Biochemist: The target is a tryptophan-rich protein from Nostoc, or possibly one domain of it, and the binder is a 77-residue minibinder.

Target: MTKKQKFPYLLGSKWTAQKKVDGWRHFQVVNRKNQGKWVYAEMVAACDPKVRFWINAKLLQDNSQWQAGWQTLQQIDELQQS

Starting binder: MSEFEKQLFSIIKKAFPDLSDKTIEGLAKAAANAESLKEAIAFLEDGVEGDPEARKRVPSLAKELYKIVKKHKLLNN

The two are predicted to dock like this:
């Protein structure tokens, strides 16, 4: 991924929140929009379509908040262990 | 829900009877579209993360659900 808001596969991409958002960890991008030079992504919880929000897609590059793919709790724990 | 999704719903409901029907419906619909065992595990963990006893049952339940999902995809392809 590039820093310059070039997300050729942003739509449909899968993400895991490092901390639950509104009770869920696993989100998929279902929409995108440009606003100025920024790209925004609409995140929807995989298990509850009523849990949805827009974020600046640049935040998906922040590994302290988002991990690419739908990861299990074991995988999140393994990433935190040396 | 499709008959396939209702089958998954019934299995999840039996395994996690304390979850709301709304939550189980969401888990069943997500599981029906799982592309791997890993995704099935991840979805079930979302539903039961705060329940250590339910979490222990997740791997075996995910394997059961994903076996059904794979069979359904083969029969409909």
């Amino acid at each position: 991924m590039t820093k310059k808001q070039k997300f050729p596969y942003l739509l449909g991409s899968k993400w895991t929140a490092q901390k639950k958002v509104d009770g869920w960890r696993h989100f998929q991008v279902v929409n995108r929009k440009n606003q100025g030079k920024w790209v925004y992504a609409e995140m929807v919880a995989a298990c509850d379509p009523k849990v949805r929000f827009w974020i600046n897609a640049k935040l998906l590059q922040d590994n302290s908040q988002w991990q690419a793919g739908w990861q299990t709790l074991q995988q999140i724990d393994e990433l935190q262990q040396s | 829900m499709s008959e396939f999704e209702k089958q998954l719903f019934s299995i999840i409901k039996k395994a996690f009877p304390d979850l709301s029907d709304k939550t189980i419906e969401g888990l069943a619909k997500a599981a029906a579209n799982a592309e791997s065992l890993k995704e099935a595990i991840a979805f079930l963990e979302d539903g039961v993360e705060g329940d250590p006893e339910a979490r222990k049952r997740v791997p075996s339940l995910a394997k059961e659900l994903y076996k059904i999902v794979k069979k359904h995809k083969l029969l409909n392809n």

What does the site look like?

Structural biologist: All structures and binding effects here are computed estimates, with no experimental test behind them. The target presents an aromatic and nonpolar surface, including Trp24, His26, Ala46, Cys47, Trp70 and Leu73, alongside basic Lys14, Lys20 and Arg25 and polar Gln71, Thr72 and Gln75. The starting binder meets it mainly through helix 3, with help from helices 2 and 4 and nearby loops. Each variant is compared with the baseline, the best design so far.

Biochemist: What does p.Phe43Ile + p.Leu74Ala do?

Structural biologist: Predicted binding is greatly improved, and this becomes the baseline. On helix 3, Phe43 lies against target Ala46, Cys47 and Trp70; isoleucine keeps the latter two and trades Ala46 for His26. Binder Ala30 now reaches target Ala46, and binder Asn33 makes a backbone hydrogen bond to target Lys14. The smaller side chain may let helix 2 settle closer. Position 74, on helix 4, has no lasting target contact either way, but the mutations arrive together and neither can take sole credit.

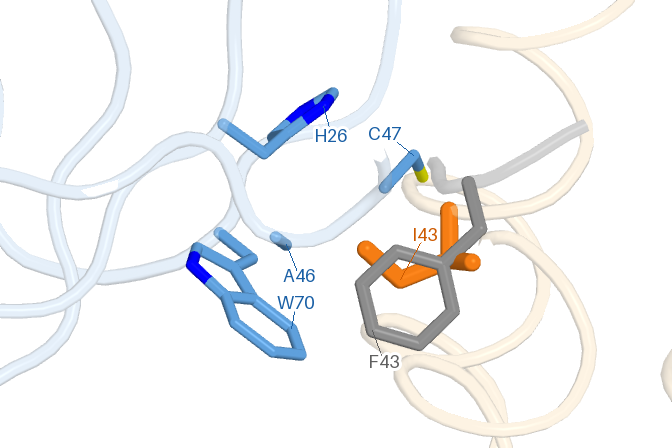
Binder p.Phe43Ile, with the old side chain gray, the new one orange, and target His26, Ala46, Cys47 and Trp70 blue. In every panel, a dashed line is a polar contact in that particular model; some don't hold up in repeat predictions, and the text doesn't count them.

Biochemist: How about p.Ala42Leu + p.Gly47Val, both on helix 3?

Structural biologist: The predicted effect is strongly negative, and the binder cannot be placed reliably. Ala42 rests against target His26 and Trp70, while Gly47 only grazes target Trp24. Added bulk may push the helix off this surface, though the two effects cannot be separated.

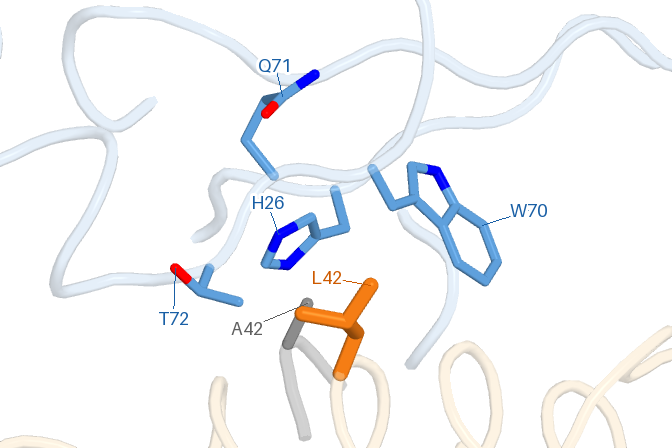
Binder p.Ala42Leu with target His26, Trp70, Gln71 and Thr72.

Biochemist: And p.Phe16Leu, in a loop?

Structural biologist: Predicted binding is essentially unchanged. Neither side chain stays in contact with the target, which fits a neutral result. The baseline keeps phenylalanine.

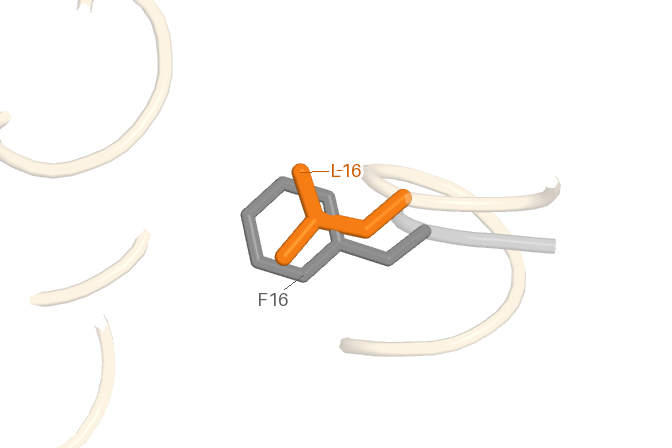
Binder p.Phe16Leu, with no target residue near enough to draw.

Biochemist: What happens with p.Ala42Val + p.Ile43Phe?

Structural biologist: It comes out behind in the prediction. Val42 adds target Thr72 to alanine's contacts, and Phe43 returns from target His26 to Ala46. Binder Ala30 loses target Ala46, while the Asn33 hydrogen bond and Glu39 packing with target Lys14 disappear. New contacts from binder Lys38 to target Thr72 and Gln75 apparently do not compensate. Either larger side chain could be disturbing the fit.

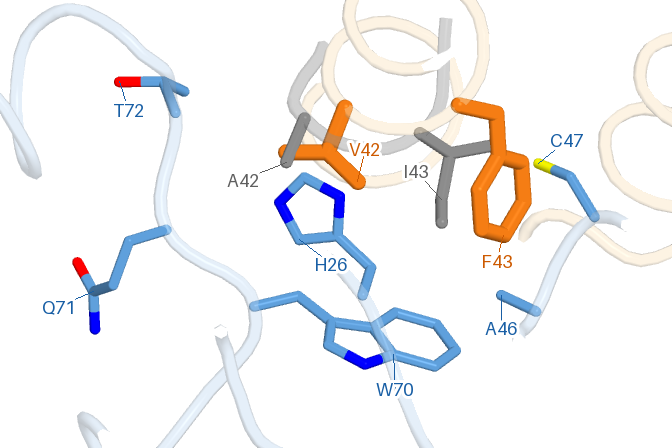
Binder p.Ala42Val + p.Ile43Phe with target His26, Ala46, Cys47, Trp70 and Thr72.

Biochemist: Further along helix 3, what about p.Asp46Phe?

Structural biologist: Predicted binding is sharply reduced. Aspartate hydrogen-bonds to the backbone of target Arg25 and His26, and to the His26 side chain. Phenylalanine still lies against target Trp24, Arg25 and His26, and reaches Lys20, but its ring cannot make those bonds. Binder Leu27, Ala42 and Glu49 also lose some packing. This spot seems to need hydrogen-bond acceptors more than nonpolar surface.

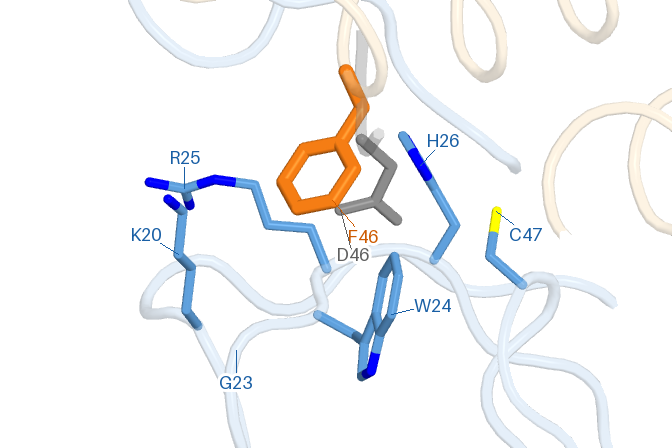
Binder p.Asp46Phe with target Lys20, Trp24, Arg25 and His26.

Biochemist: How does p.Ile41His fare, on the same helix?

Structural biologist: It comes out about level in the prediction and is not kept. Histidine leans on target Thr72 as isoleucine does, suggesting some tolerance for a different shape and polarity. Binder Arg55 loses target Leu73 at no evident cost.

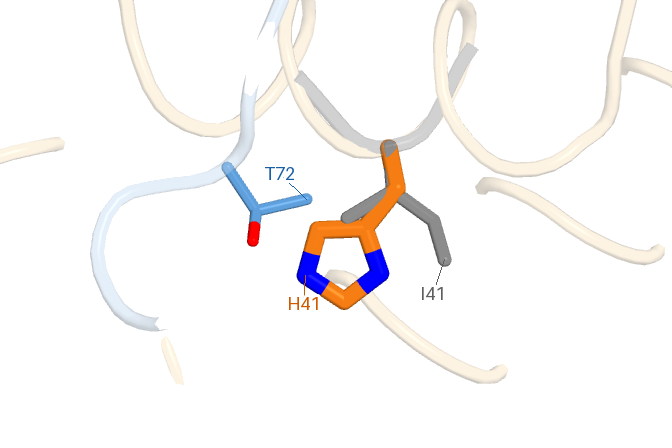
Binder p.Ile41His beside target Thr72.

Biochemist: What about p.Ala34Asp, in the loop before helix 3?

Structural biologist: The predicted effect is strongly negative. Ala34 only brushes target Lys14, and although aspartate might seem a good partner for lysine, no dependable bound arrangement emerges. The contacts do not explain so large a loss.

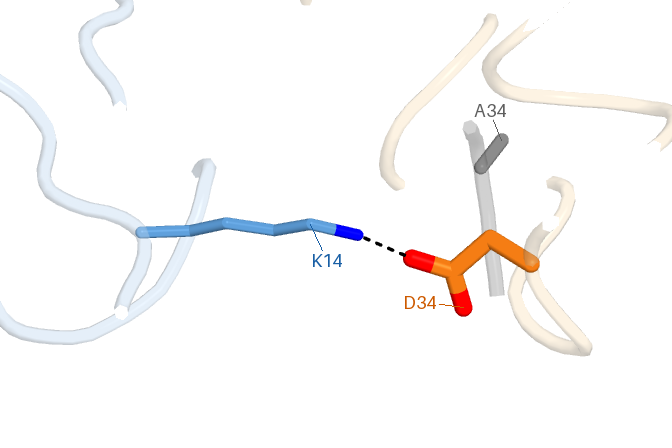
Binder p.Ala34Asp beside target Lys14.

Biochemist: And p.Ala42Ile by itself?

Structural biologist: It falls far behind in the prediction. Isoleucine keeps target His26 and Trp70 and adds Gln71 and Thr72, but binder Ala30, Asn33 and Ile41 lose their contacts with target Ala46, Lys14 and Thr72, respectively. I infer that the branched side chain needs more room than the site offers, gaining local contacts while displacing its neighbors.

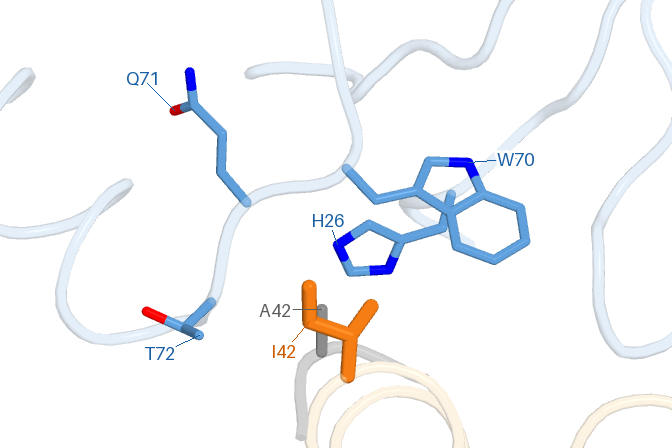
Binder p.Ala42Ile with target His26, Trp70, Gln71 and Thr72.

Biochemist: Over on helix 2, what does p.Gly26Asp do?

Structural biologist: Predicted binding is reduced. Glycine skims target Ala46 and Cys47. Aspartate reaches target Pro49 but brings its negative charge close to target Asp48, so repulsion is a plausible cause. Binder Glu49 and Arg55 also lose touch with target Leu73.

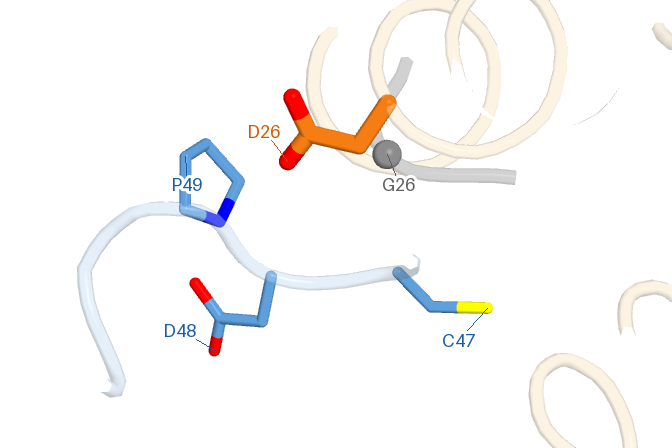
Binder p.Gly26Asp with target Cys47, Asp48 and Pro49.

Biochemist: What comes of p.Lys38Gln + p.Glu45Trp, on helix 3?

Structural biologist: Predicted binding is greatly reduced. Gln38 stays against target Gln75 and adds a hydrogen bond to it. Trp45 keeps target Thr72 but gives up glutamate's packing and backbone hydrogen bond with target Leu73. Binder Leu27, Ile41 and Ala42 lose contacts too. Replacing that polar anchor with a bulky ring may be costly, but this pair does not isolate it.

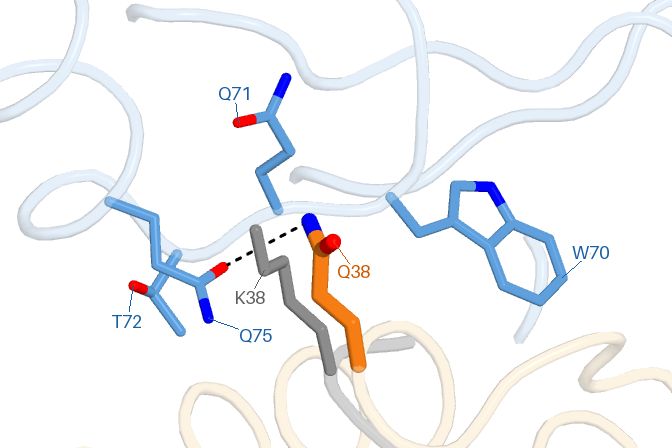
Binder p.Lys38Gln with target Trp70, Gln71, Thr72 and Gln75.

Biochemist: And p.Glu45Leu + p.Glu49Trp?

Structural biologist: This variant lands far behind in the prediction, with no trustworthy model of the complex. In the baseline, Glu45 bonds to the backbone of target Leu73, while Glu49, in the loop after helix 3, forms salt bridges with target Lys20 and Arg25. Neither replacement offers a carboxylate, which probably matters, although their shares of the loss are unknown.

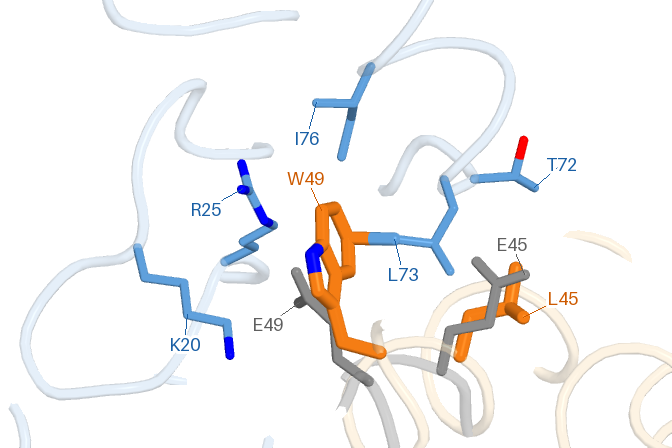
Binder p.Glu45Leu + p.Glu49Trp with target Lys20, Arg25, Thr72 and Leu73.

Biochemist: How about p.Lys22Ile, on helix 2?

Structural biologist: The predicted effect is roughly neutral, so lysine stays. The mutation removes a positive charge near target Lys50, but isoleucine finds no stable partner. Binder Asn33 gains target Trp70 while binder Leu27 loses target Cys47. Relieving that like-charge pairing appears to bring little net benefit.

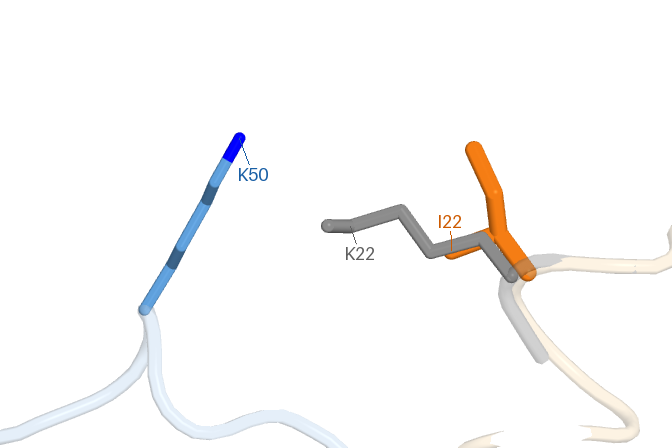
Binder p.Lys22Ile near target Lys50.

Biochemist: What does p.Lys38Asp do?

Structural biologist: Predicted binding is improved, and Asp38 joins Ile43 and Ala74 in the baseline. Where lysine simply rests against target Gln75, aspartate hydrogen-bonds to it, although binder Arg55 loses target Leu73. The bond may help, but lysine and glutamine also form one in variants that fall behind with other mutations present. The shorter, negative side chain may also suit this generally basic target.

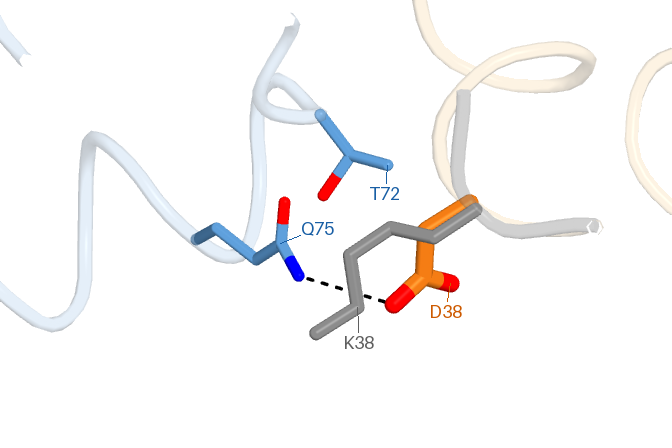
Binder p.Lys38Asp with target Thr72 and Gln75.

Biochemist: From there, what about p.Asp38Gln + p.Glu45Asn?

Structural biologist: The predicted effect is negative. Gln38 keeps the bond to target Gln75 and adds one to the Trp70 backbone. Asn45 preserves the backbone bond to target Leu73 but no longer touches Thr72. Binder Ala42 also loses target Thr72, and binder Asn33 its bond to target Lys14. Since both mutated positions still hydrogen-bond, the loss may reflect altered reach or the removal of two negative charges.

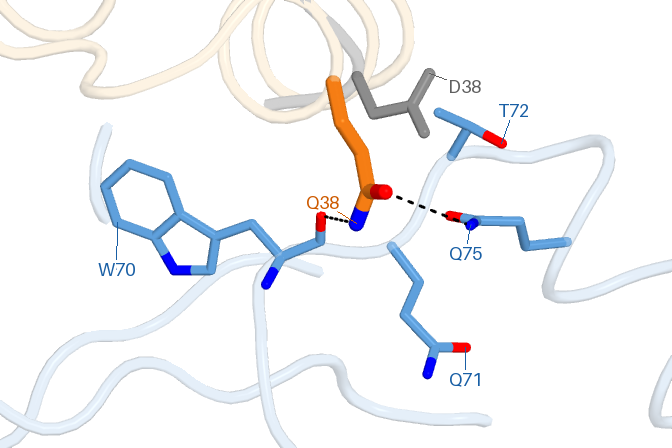
Binder p.Asp38Gln with target Trp70, Gln71, Thr72 and Gln75.

Biochemist: And p.Glu35Asn, in the loop before helix 3?

Structural biologist: Predicted binding is about the same, and the baseline stands. Glutamate's salt bridge with target Lys14 gives way to a glancing contact, while binder Asn33 gains target Trp70. The bridge may be dispensable because binder Glu39 also pairs with that lysine.

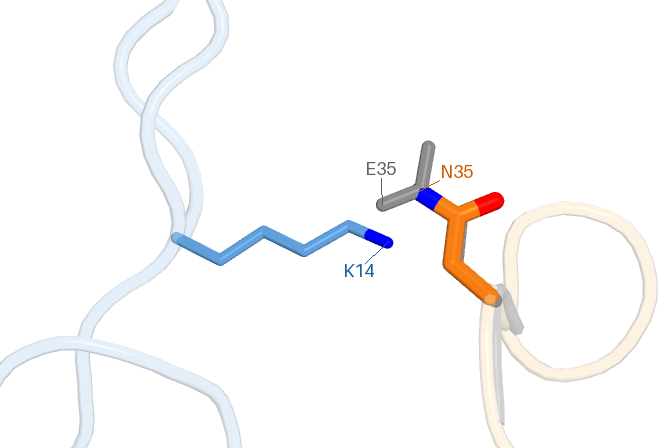
Binder p.Glu35Asn beside target Lys14.

Biochemist: How does p.Ala42Asn + p.Asp46Trp fare?

Structural biologist: Predicted binding is severely reduced, and the binder's placement becomes uncertain. In this baseline, Ala42 nestles among target His26, Trp70, Gln71 and Thr72, with its backbone hydrogen-bonded to His26. Asparagine may crowd that space, and tryptophan cannot reproduce Asp46's bonds to target Arg25 and His26. Either might account for the result.

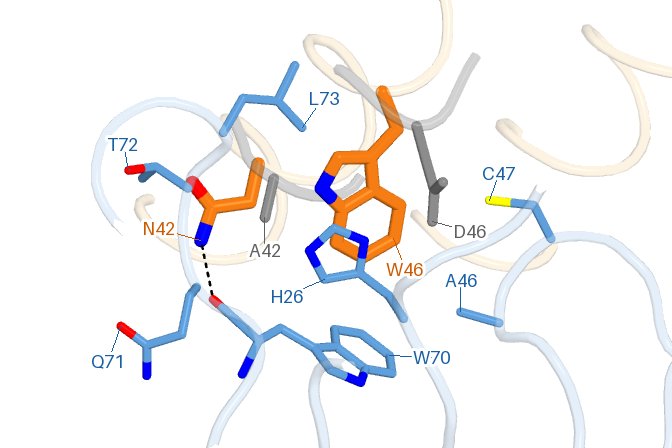
Binder p.Ala42Asn + p.Asp46Trp with target His26, Cys47, Trp70, Thr72 and Leu73.

Biochemist: What about p.Ala42Arg?

Structural biologist: The predicted effect is strongly negative, with no convincing bound structure to inspect. A long, charged side chain presumably cannot fit where alanine's methyl group meets target His26 and Trp70, consistent with the other enlargements here.

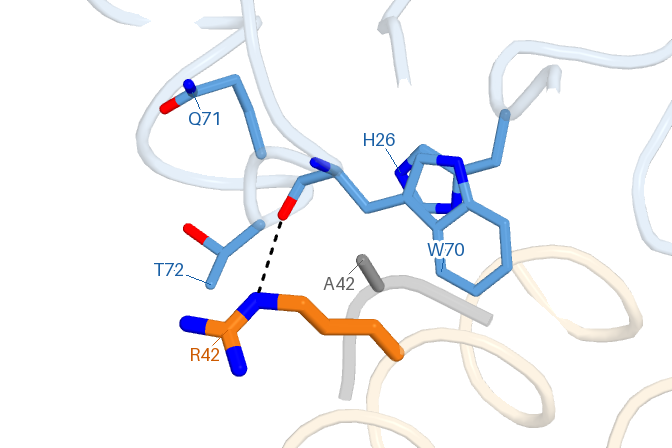
Binder p.Ala42Arg with target His26, Trp70, Gln71 and Thr72.

Biochemist: And p.Phe16Leu + p.Glu35Asn together?

Structural biologist: Predicted binding is effectively unchanged, as with each alone, and neither is adopted. Position 16 still has no persistent target contact. Asn35 again gives up the salt bridge with target Lys14, while binder Asn33 picks up target Trp70.

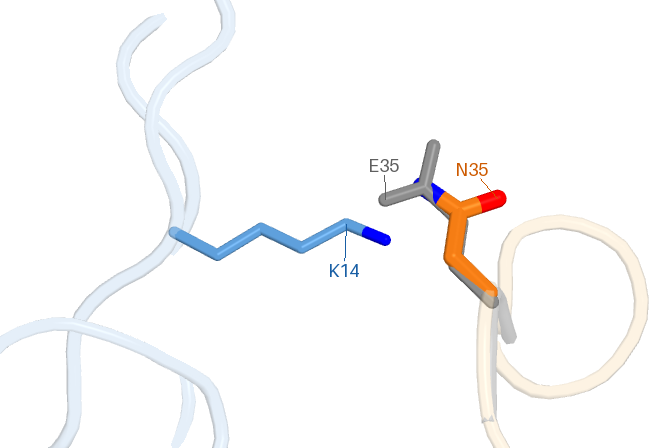
Binder p.Glu35Asn near target Lys14.

Biochemist: Which design is best overall?

Structural biologist: The one carrying p.Lys38Asp + p.Phe43Ile + p.Leu74Ala. It comes out far ahead of the start in the prediction, with a confidently modeled interface.

Final binder: MSEFEKQLFSIIKKAFPDLSDKTIEGLAKAAANAESLDEAIAILEDGVEGDPEARKRVPSLAKELYKIVKKHKALNN

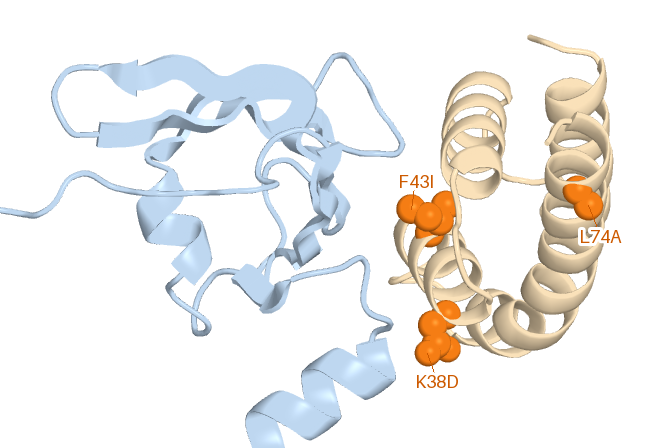
The final complex, with the target pale blue, the binder pale orange, and side chains that differ from the start as orange spheres.

Biochemist: So what does this target want from a binder?

Structural biologist: The predictions favor a closely seated helix 3 with a compact nonpolar center and acidic residues around it. At the center, they favor small Ala42 against target His26 and Trp70, with Ile43 beside it reaching target Cys47, although isoleucine's gain is seen only together with Ala74.

Around that center, they favor Asp46 for hydrogen bonds to target Arg25 and His26, and aspartate over lysine at position 38, facing target Gln75. The best model also keeps Glu45 against target Thr72 and Leu73, and Glu49 paired with target Lys20 and Arg25; support for both comes from combined mutations. Binder Glu39 pairs with target Lys14 but is never varied. Binder positions 16, 22, 35 and 41 tolerate the substitutions tried.

The predictions argue against enlarging Ala42, replacing the acidic anchors with bulky nonpolar residues, or placing aspartate at binder position 26 or 34. Negative charge appears useful only in the right places, and extra contacts seem worth little when they cost the close fit of the rest of the interface.